The target is a colicin immunity protein/pyocin immunity protein from Actinomycetes, possibly one domain of it.

Target sequence: MGAVQLSRTEAVALVQRIMDADYATEDEADGWLDRLDRALACPSGHVCDLIYWPPERELSADEVVEQAWAYRPIAL

Starting antibody Fv, numbered sequentially along each chain: VH: QVQLVQSGAEVKKPGASVKVSCKASGYIYTNYFMHWVRQAPGQGLEWMGETMSNSGKATYNEKFKGKATMTRDTSTSTAYMELSSLRSEDTAVYYCTIREKYKTPDDYWGQGTLVTVSS VL: DIVMTQTPLSLSVTPGQPASISCRSSQSVLSSRGNIHLEWYLQKPGQSPKLLIYKASNRASGVPDRFSGSGSGTGFTLKISRVEAEDVGVYYCFQTYQKPYTFGGGTKLEIK

Co-folded model of the target and the binder:
Amino acid sequence: MGAVQLSRTEAVALVQRIMDADYATEDEADGWLDRLDRALACPSGHVCDLIYWPPERELSADEVVEQAWAYRPIAL
Amino acid sequence: QVQLVQSGAEVKKPGASVKVSCKASGYIYTNYFMHWVRQAPGQGLEWMGETMSNSGKATYNEKFKGKATMTRDTSTSTAYMELSSLRSEDTAVYYCTIREKYKTPDDYWGQGTLVTVSS
Amino acid sequence: DIVMTQTPLSLSVTPGQPASISCRSSQSVLSSRGNIHLEWYLQKPGQSPKLLIYKASNRASGVPDRFSGSGSGTGFTLKISRVEAEDVGVYYCFQTYQKPYTFGGGTKLEIK
């Protein structure tokens, strides 16, 4: 099982670290963004877009995770 | 169409503080980093730190920790940088600058604020 | 800290002649996603800096095609194929790979 798992609380905390620029290198930030996209079942780059290119207004870290969670494909 | 307008030049004595403002006008649909860059007379550029547009949290170049405090006021679209305990070597032009992250890196620069520290 | 070393410190160029400016980083500025976090800025006399090149080789909006950037890893070059009078100023390389972000020492371009 290679799936990346994050609780909602852990995902919010990681988004907040990205928003606070609480990273030393771009590789660290890129790794967290990739991990978030996978854990939230989002297309590559989706969490990055919500953080830096929100469609209408700035989002809190919780709102980023909530909107990323709502994007997830609906299982049939 | 984004403009950054900085506060005017300041002359200060050693030991004083100064607060430089940087007001953004125009519309930016994306989140961005506001950077502060200094240039001592006749010298090169030096990155001081940044604030995130979304959280307002600051990350400092270690060289300026304790010297600089970077804040923002979202209601006025204004960023601030305060320099404390001024010394003559703090004499420089201080720039604010914005870059859009990851997609279309346009840059916007303030006109610079000269801070002169002299006894 | 990543040290950015520019050479030469200054250039004096006859209009219409090429110019080349080098920048070397003390460590790689290439991310695992393949992005090169190296930029070039021009500061014309009396002006704020302005972005010329991003990701080592991409021209910013409005930058003439006589400007080109190249390099990867730790070695980077800015070339001006035919220098014009408006190109006078100080050129800086800048890395945004690792905090603190750092500029090169600058290269002054003058016209002979």

Nothing here is measured: all structures and effects on binding are computed predictions.

## Step 1: light 31 and 101

Light Ser31 grazes target Asp27 and Asp30, and light Tyr101 grazes target Glu26. What follows from swapping Ser31 to Ile and Tyr101 to Ser?

Prediction: The pair weakens binding, and no reliable pose emerges. Greasy isoleucine may sit poorly beside two carboxylates, though either swap could be responsible.

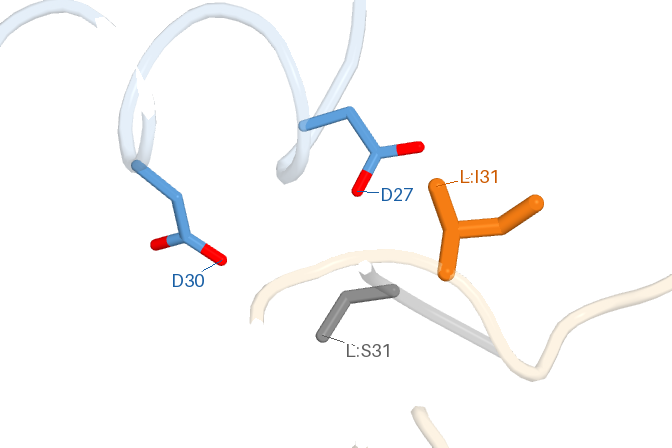
Light Ser31 to Ile, overlaid on the parent pose near target Asp27 and Asp30, with the old side chain gray, the new one orange and target residues blue. Throughout, dashed lines are the polar contacts of just the one model drawn; the discussion ignores those that don't recur across predictions.

## Step 2: heavy 101 and light 96

Heavy Lys101 forms a salt bridge with target Glu26 and rests on target Tyr52, while light Thr96 brushes Glu26. How do Lys101 to Tyr and Thr96 to Ile fare?

Prediction: A loss, with the placement uncertain. Tyrosine cannot replace the charge pairing, a plausible cause that the second swap leaves unproven.

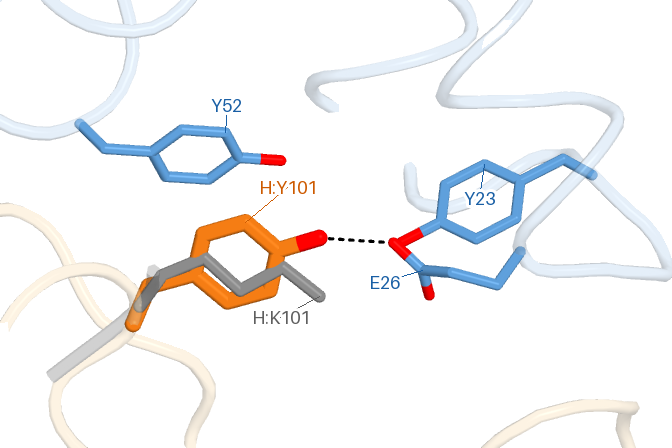
Heavy Lys101 to Tyr, with target Tyr23, Glu26 and Tyr52.

## Step 3: heavy 33 and light 97

Heavy Phe33 lies against target Ala21 and Tyr52. Light Tyr97 covers target Thr25, Glu26 and Asp27, hydrogen bonding to Asp27 and, backbone to backbone, to Glu26. What about Phe33 to Asn with Tyr97 to Phe?

Prediction: Binding is essentially unchanged, so neither swap is kept. Asn33 has no lasting contact, and Phe97 retains only the backbone bond. The contacts do not explain this tolerance.

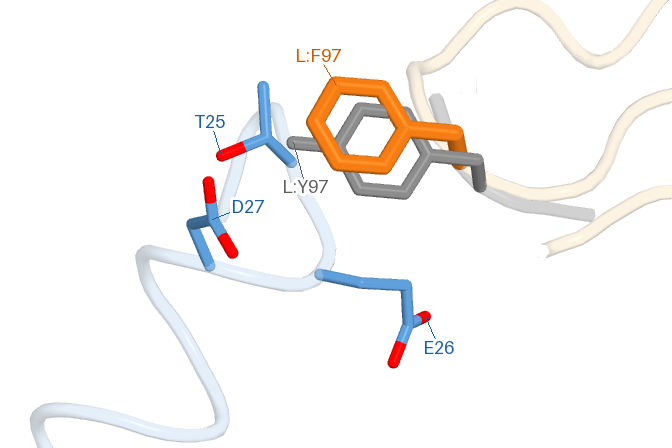
Light Tyr97 to Phe, with target Thr25, Glu26 and Asp27.

## Step 4: heavy 30 and 54

Heavy Thr30 leans on target Trp53, and heavy Asn54 skims target Met19 and Glu58. What do Thr30 to Ser and Asn54 to Gly do?

Prediction: Together they impair binding and leave no dependable pose. Losing a methyl may reduce packing, or glycine may loosen CDR-H2.

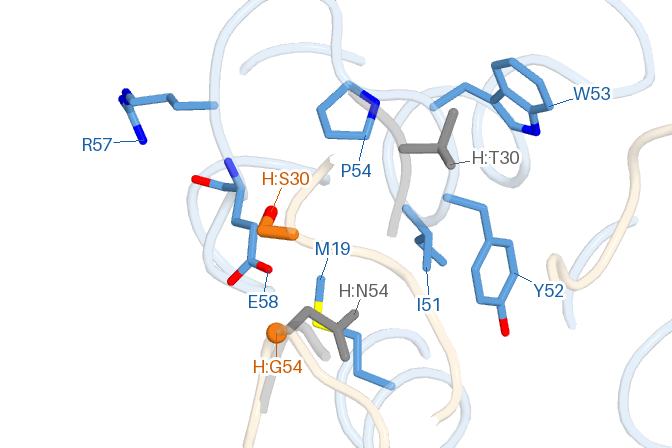
Heavy Thr30 to Ser and Asn54 to Gly, overlaid on the parent pose near target Met19, Trp53 and Glu58.

## Step 5: light 32

Light Ser32, in CDR-L1, hydrogen bonds to target Asp27 through both backbone and side chain. What happens with Ser32 to Ala?

Prediction: Binding improves, and this becomes the parent sequence. The backbone bond survives, and heavy Tyr102 gains contact with target Trp53. The hydroxyl appears dispensable, perhaps because its exposed bond barely repays the water it displaces.

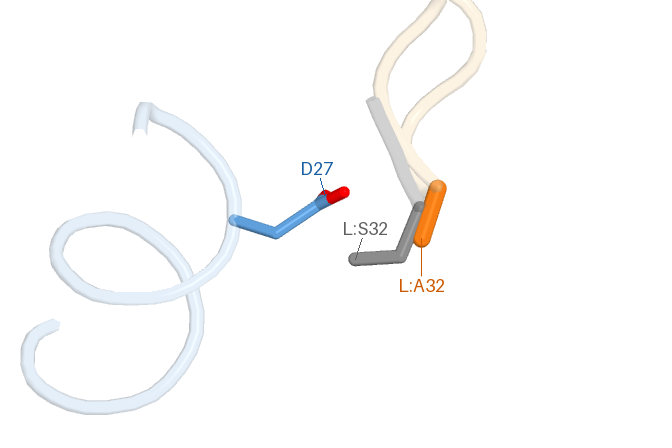
Light Ser32 to Ala, with target Asp27.

## Step 6: heavy 52

Heavy Met52, in CDR-H2, sits against target Met19. What is the effect of Met52 to Lys?

Prediction: The swap weakens binding. Lys52 forms a salt bridge with target Asp20, but the pose shifts. Despite some new contacts, heavy Thr30 leaves target Trp53, and heavy Asn31 and Phe33 lose interactions with target Tyr52. The bridge apparently does not repay the rearrangement.

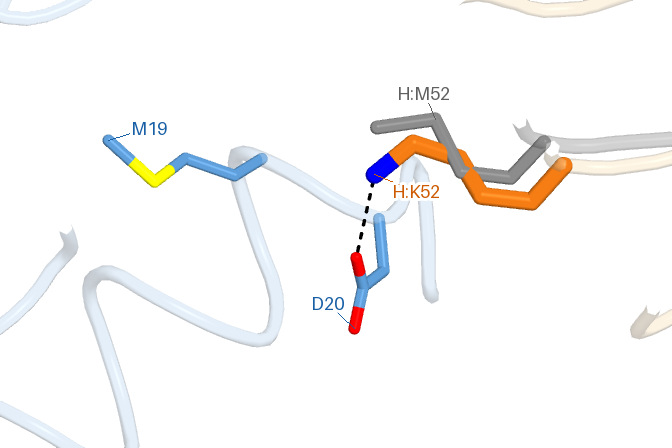
Heavy Met52 to Lys, with the old binder overlaid on the new pose beside target Met19 and Asp20.

## Step 7: heavy 29 and 102

Heavy Tyr29 just reaches target Pro54, while heavy Tyr102 nestles against target Cys48, Tyr52 and Trp53. How do Tyr29 to Ser and Tyr102 to Gln compare?

Prediction: Neither gain nor loss, and the parent sequence stays. Ser29 has no stable contact and Gln102 only brushes target Trp53. New packing by heavy Glu50 on target Ala21, and heavy Met52 on target Ile51 and Tyr52, may compensate.

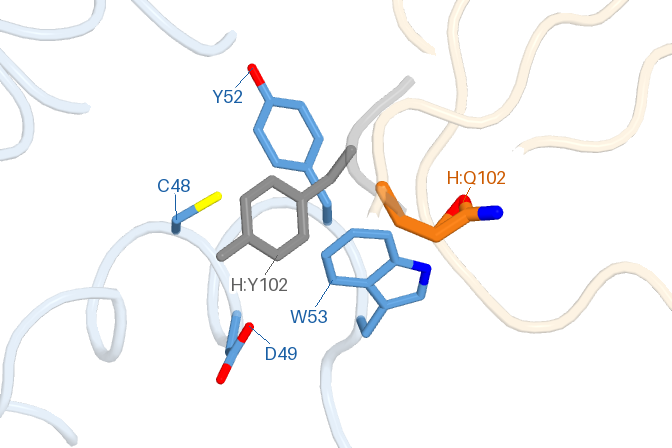
Heavy Tyr102 to Gln, with target Cys48, Asp49, Tyr52 and Trp53.

## Step 8: light 96

Light Thr96, in CDR-L3, makes glancing contact with target Glu26. Where does Thr96 to His lead?

Prediction: To a loss. His96 is just as peripheral, and heavy Glu100 newly meets target Trp53. These contacts offer no explanation; the ring may simply fit the loop less well.

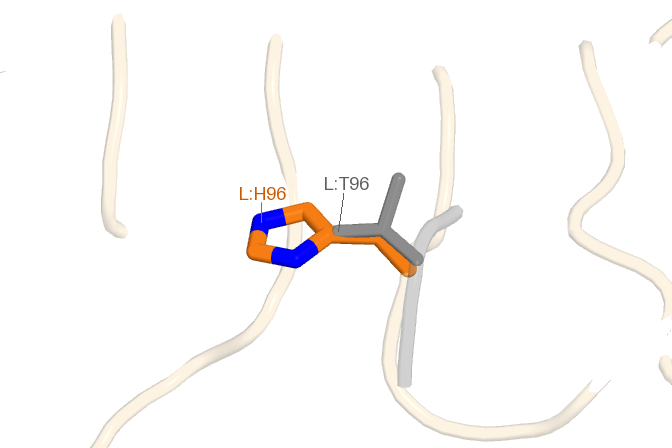
Light Thr96 to His, with no target residue near enough to draw.

## Step 9: heavy 29 and light 97

Heavy Tyr29 skims target Pro54, and light Tyr97 packs and hydrogen bonds along target Thr25 to Asp27. What comes of Tyr29 to Ile with Tyr97 to Ser?

Prediction: Binding is greatly impaired, with no trustworthy pose. Since Phe97 is tolerated in step 3, losing the ring is a likely cause, although Ile29 may contribute.

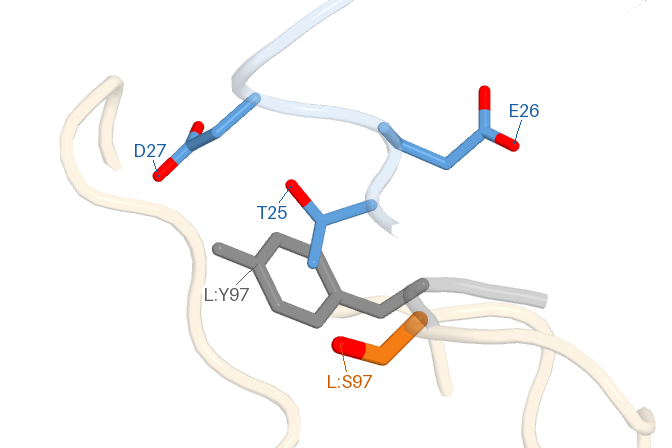
Light Tyr97 to Ser, with target Thr25, Glu26 and Asp27.

## Step 10: heavy 30 and 53

Heavy Thr30 rests on target Tyr52 and Trp53, and heavy Ser53 grazes target Glu58. What about Thr30 to Asp and Ser53 to Ile?

Prediction: A large loss, and the binder finds no convincing placement. Aspartate may be repelled by this acidic target, or isoleucine may crowd the loop.

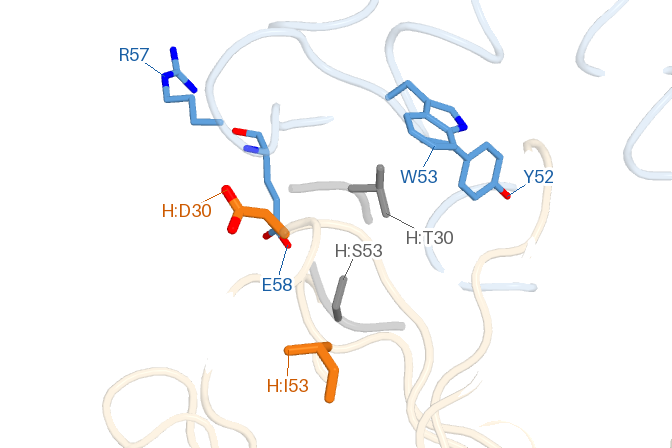
Heavy Thr30 to Asp and Ser53 to Ile, overlaid on the parent pose near target Tyr52, Trp53 and Glu58.

## Step 11: heavy 52 and 57

Heavy Met52 touches target Met19, and heavy Lys57 lies along target Asp20. What results from Met52 to Lys together with Lys57 to Phe?

Prediction: The pair strengthens binding and joins the parent sequence. Lys52 packs against target Met19 and hydrogen bonds to its backbone, while Phe57 spans target Asp20 and Asp22. Heavy Asn31 gains a bond to target Glu58, though the Tyr52 and Trp53 contacts lost in step 6 go again. Lys52 alone is a predicted loss, so Phe57 makes the difference in this setting, perhaps by helping seat the lysine.

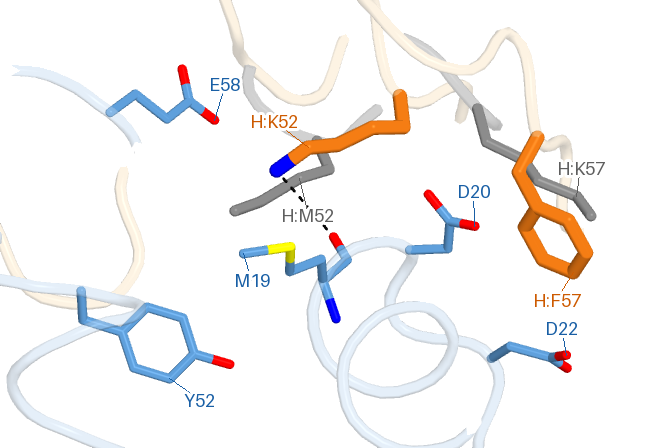
Heavy Met52 to Lys and Lys57 to Phe, with target Met19, Asp20 and Asp22.

## Step 12: heavy 31 and 103

Heavy Asn31 hydrogen bonds to target Glu58, and heavy Lys103 lightly touches target Tyr52 and Trp53. How do Asn31 to Leu and Lys103 to Glu fare?

Prediction: They impair binding. Leu31 settles on target Met19, Ile51 and Tyr52, Glu103 holds no contact, and heavy Lys52 loses its bond to target Met19. Lost hydrogen bonds and added negative charge may outweigh the new packing.

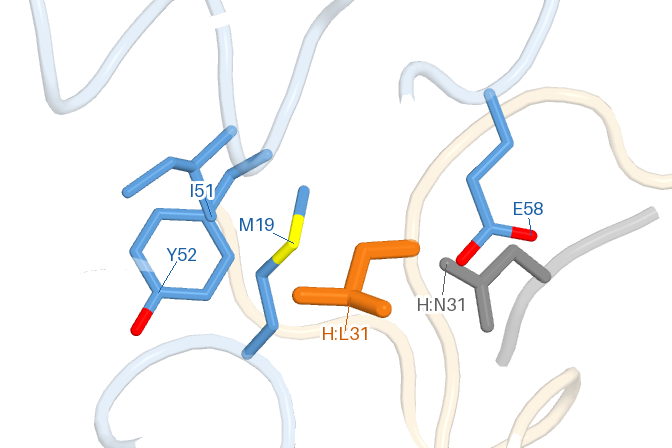
Heavy Asn31 to Leu, with the old binder overlaid on the new pose near target Met19, Ile51, Tyr52 and Glu58.

## Step 13: heavy 29 and 102

Heavy Tyr29 now has no lasting contact, and heavy Tyr102 leans on target Tyr52 and Trp53. What do Tyr29 to Ser and Tyr102 to Lys bring?

Prediction: A gain, and both swaps are carried forward. Ser29 stays clear of the target. Lys102 keeps the packing and adds a salt bridge to target Asp30. Its long stem and charged tip probably suit this mixed patch, though Ser29 may share the credit.

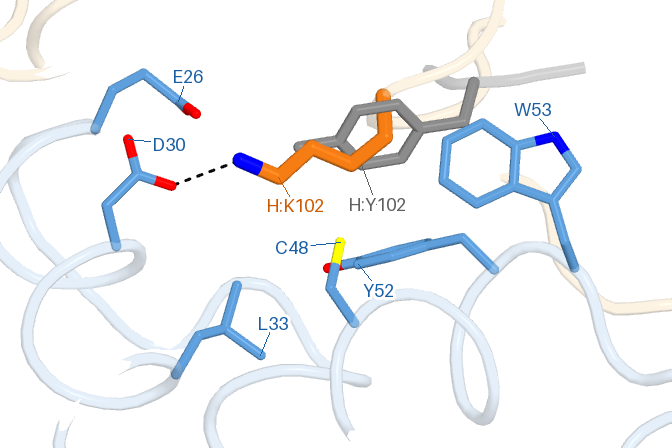
Heavy Tyr102 to Lys, with target Asp30, Tyr52 and Trp53.

## Step 14: heavy 57

Heavy Phe57 covers target Asp20 and Asp22. What happens with Phe57 to Leu?

Prediction: Binding weakens sharply. Leu57 reaches only target Asp20, which now pairs with heavy Lys52 and loses its bond to heavy Ser55. Heavy Lys101 also loses its salt bridge to target Glu26. The broad ring seems to steady the wider interface in a way leucine cannot.

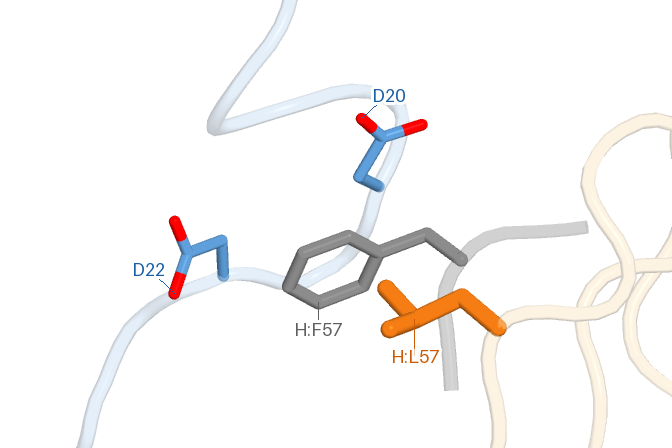
Heavy Phe57 to Leu, with target Asp20 and Asp22.

## Step 15: heavy 102

Heavy Lys102, in CDR-H3, pairs with target Asp30 and lies against target Tyr52 and Trp53. What follows from Lys102 to Leu?

Prediction: This swap impairs binding. Leu102 keeps no consistent contact, suggesting that lysine's reach and charge matter more here than hydrophobicity alone.

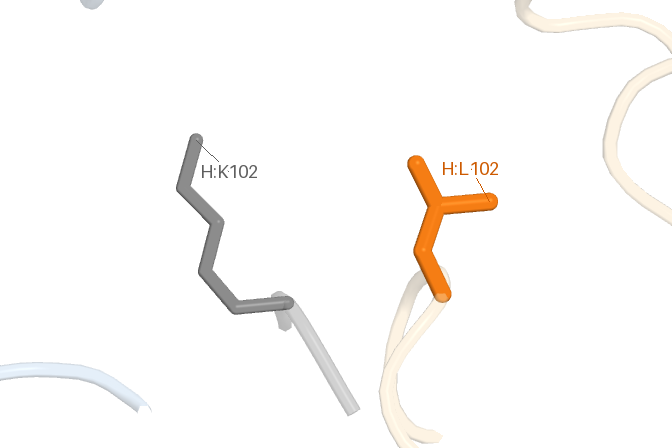
Heavy Lys102 to Leu, with the old binder overlaid on the new pose and no target residue near enough to draw.

## Step 16: heavy 55 and light 31

Heavy Ser55 hydrogen bonds to target Asp20, and light Ser31 brushes target Asp27 and Asp30. What about Ser55 to Thr with Ser31 to Gly?

Prediction: A large loss. Thr55 keeps the bond and Gly31 still grazes target Asp27, so the contacts do not account for it. Crowding by the methyl or a looser CDR-L1 is possible.

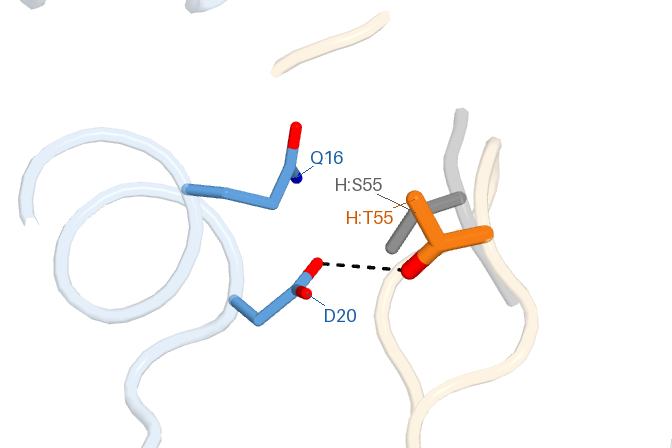
Heavy Ser55 to Thr, with target Gln16 and Asp20.

## What the target wants

The best design comes from step 13. It carries heavy Tyr29 to Ser, Met52 to Lys, Lys57 to Phe and Tyr102 to Lys, plus light Ser32 to Ala. It is a large predicted gain over the start, with a confidently modelled interface.

Final sequence: VH: QVQLVQSGAEVKKPGASVKVSCKASGYISTNYFMHWVRQAPGQGLEWMGETKSNSGFATYNEKFKGKATMTRDTSTSTAYMELSSLRSEDTAVYYCTIREKKKTPDDYWGQGTLVTVSS VL: DIVMTQTPLSLSVTPGQPASISCRSSQSVLSARGNIHLEWYLQKPGQSPKLLIYKASNRASGVPDRFSGSGSGTGFTLKISRVEAEDVGVYYCFQTYQKPYTFGGGTKLEIK

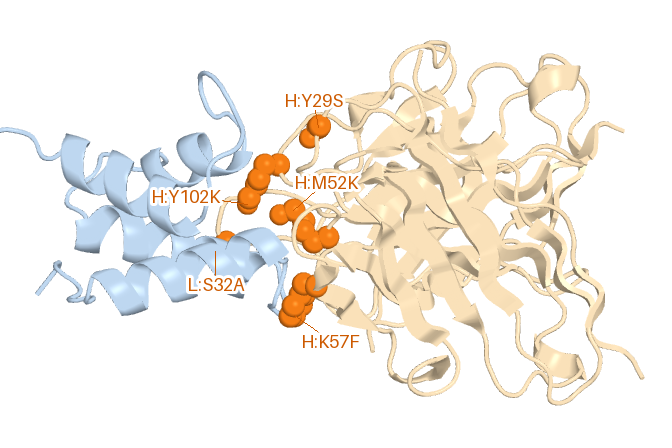
The final complex, with the target pale blue, the binder pale orange and the changed side chains as orange spheres.

The predictions favor long, positive side chains facing the target's acidic helix. Heavy Lys101 pairs with target Glu26, heavy Lys102 with target Asp30, and light Arg33 with target Asp30 and Asp34. Both lysines also pack against target Tyr52.

Around target Met19 to Asp22, they favor an aromatic ring at heavy 57, lysine at heavy 52 when that ring accompanies it, and serine at heavy 55. Along target Thr25 to Asp27, a ring at light 97 appears useful, and alanine at light 32 suffices for the backbone bond. Small polar residues at heavy 30 and 31 face target Glu58.

The predictions disfavor leucine at heavy 57 or 102, histidine at light 96, and Lys52 on its own. Added acids and swaps at light Ser31 also accompany predicted losses, although that evidence comes only from paired swaps.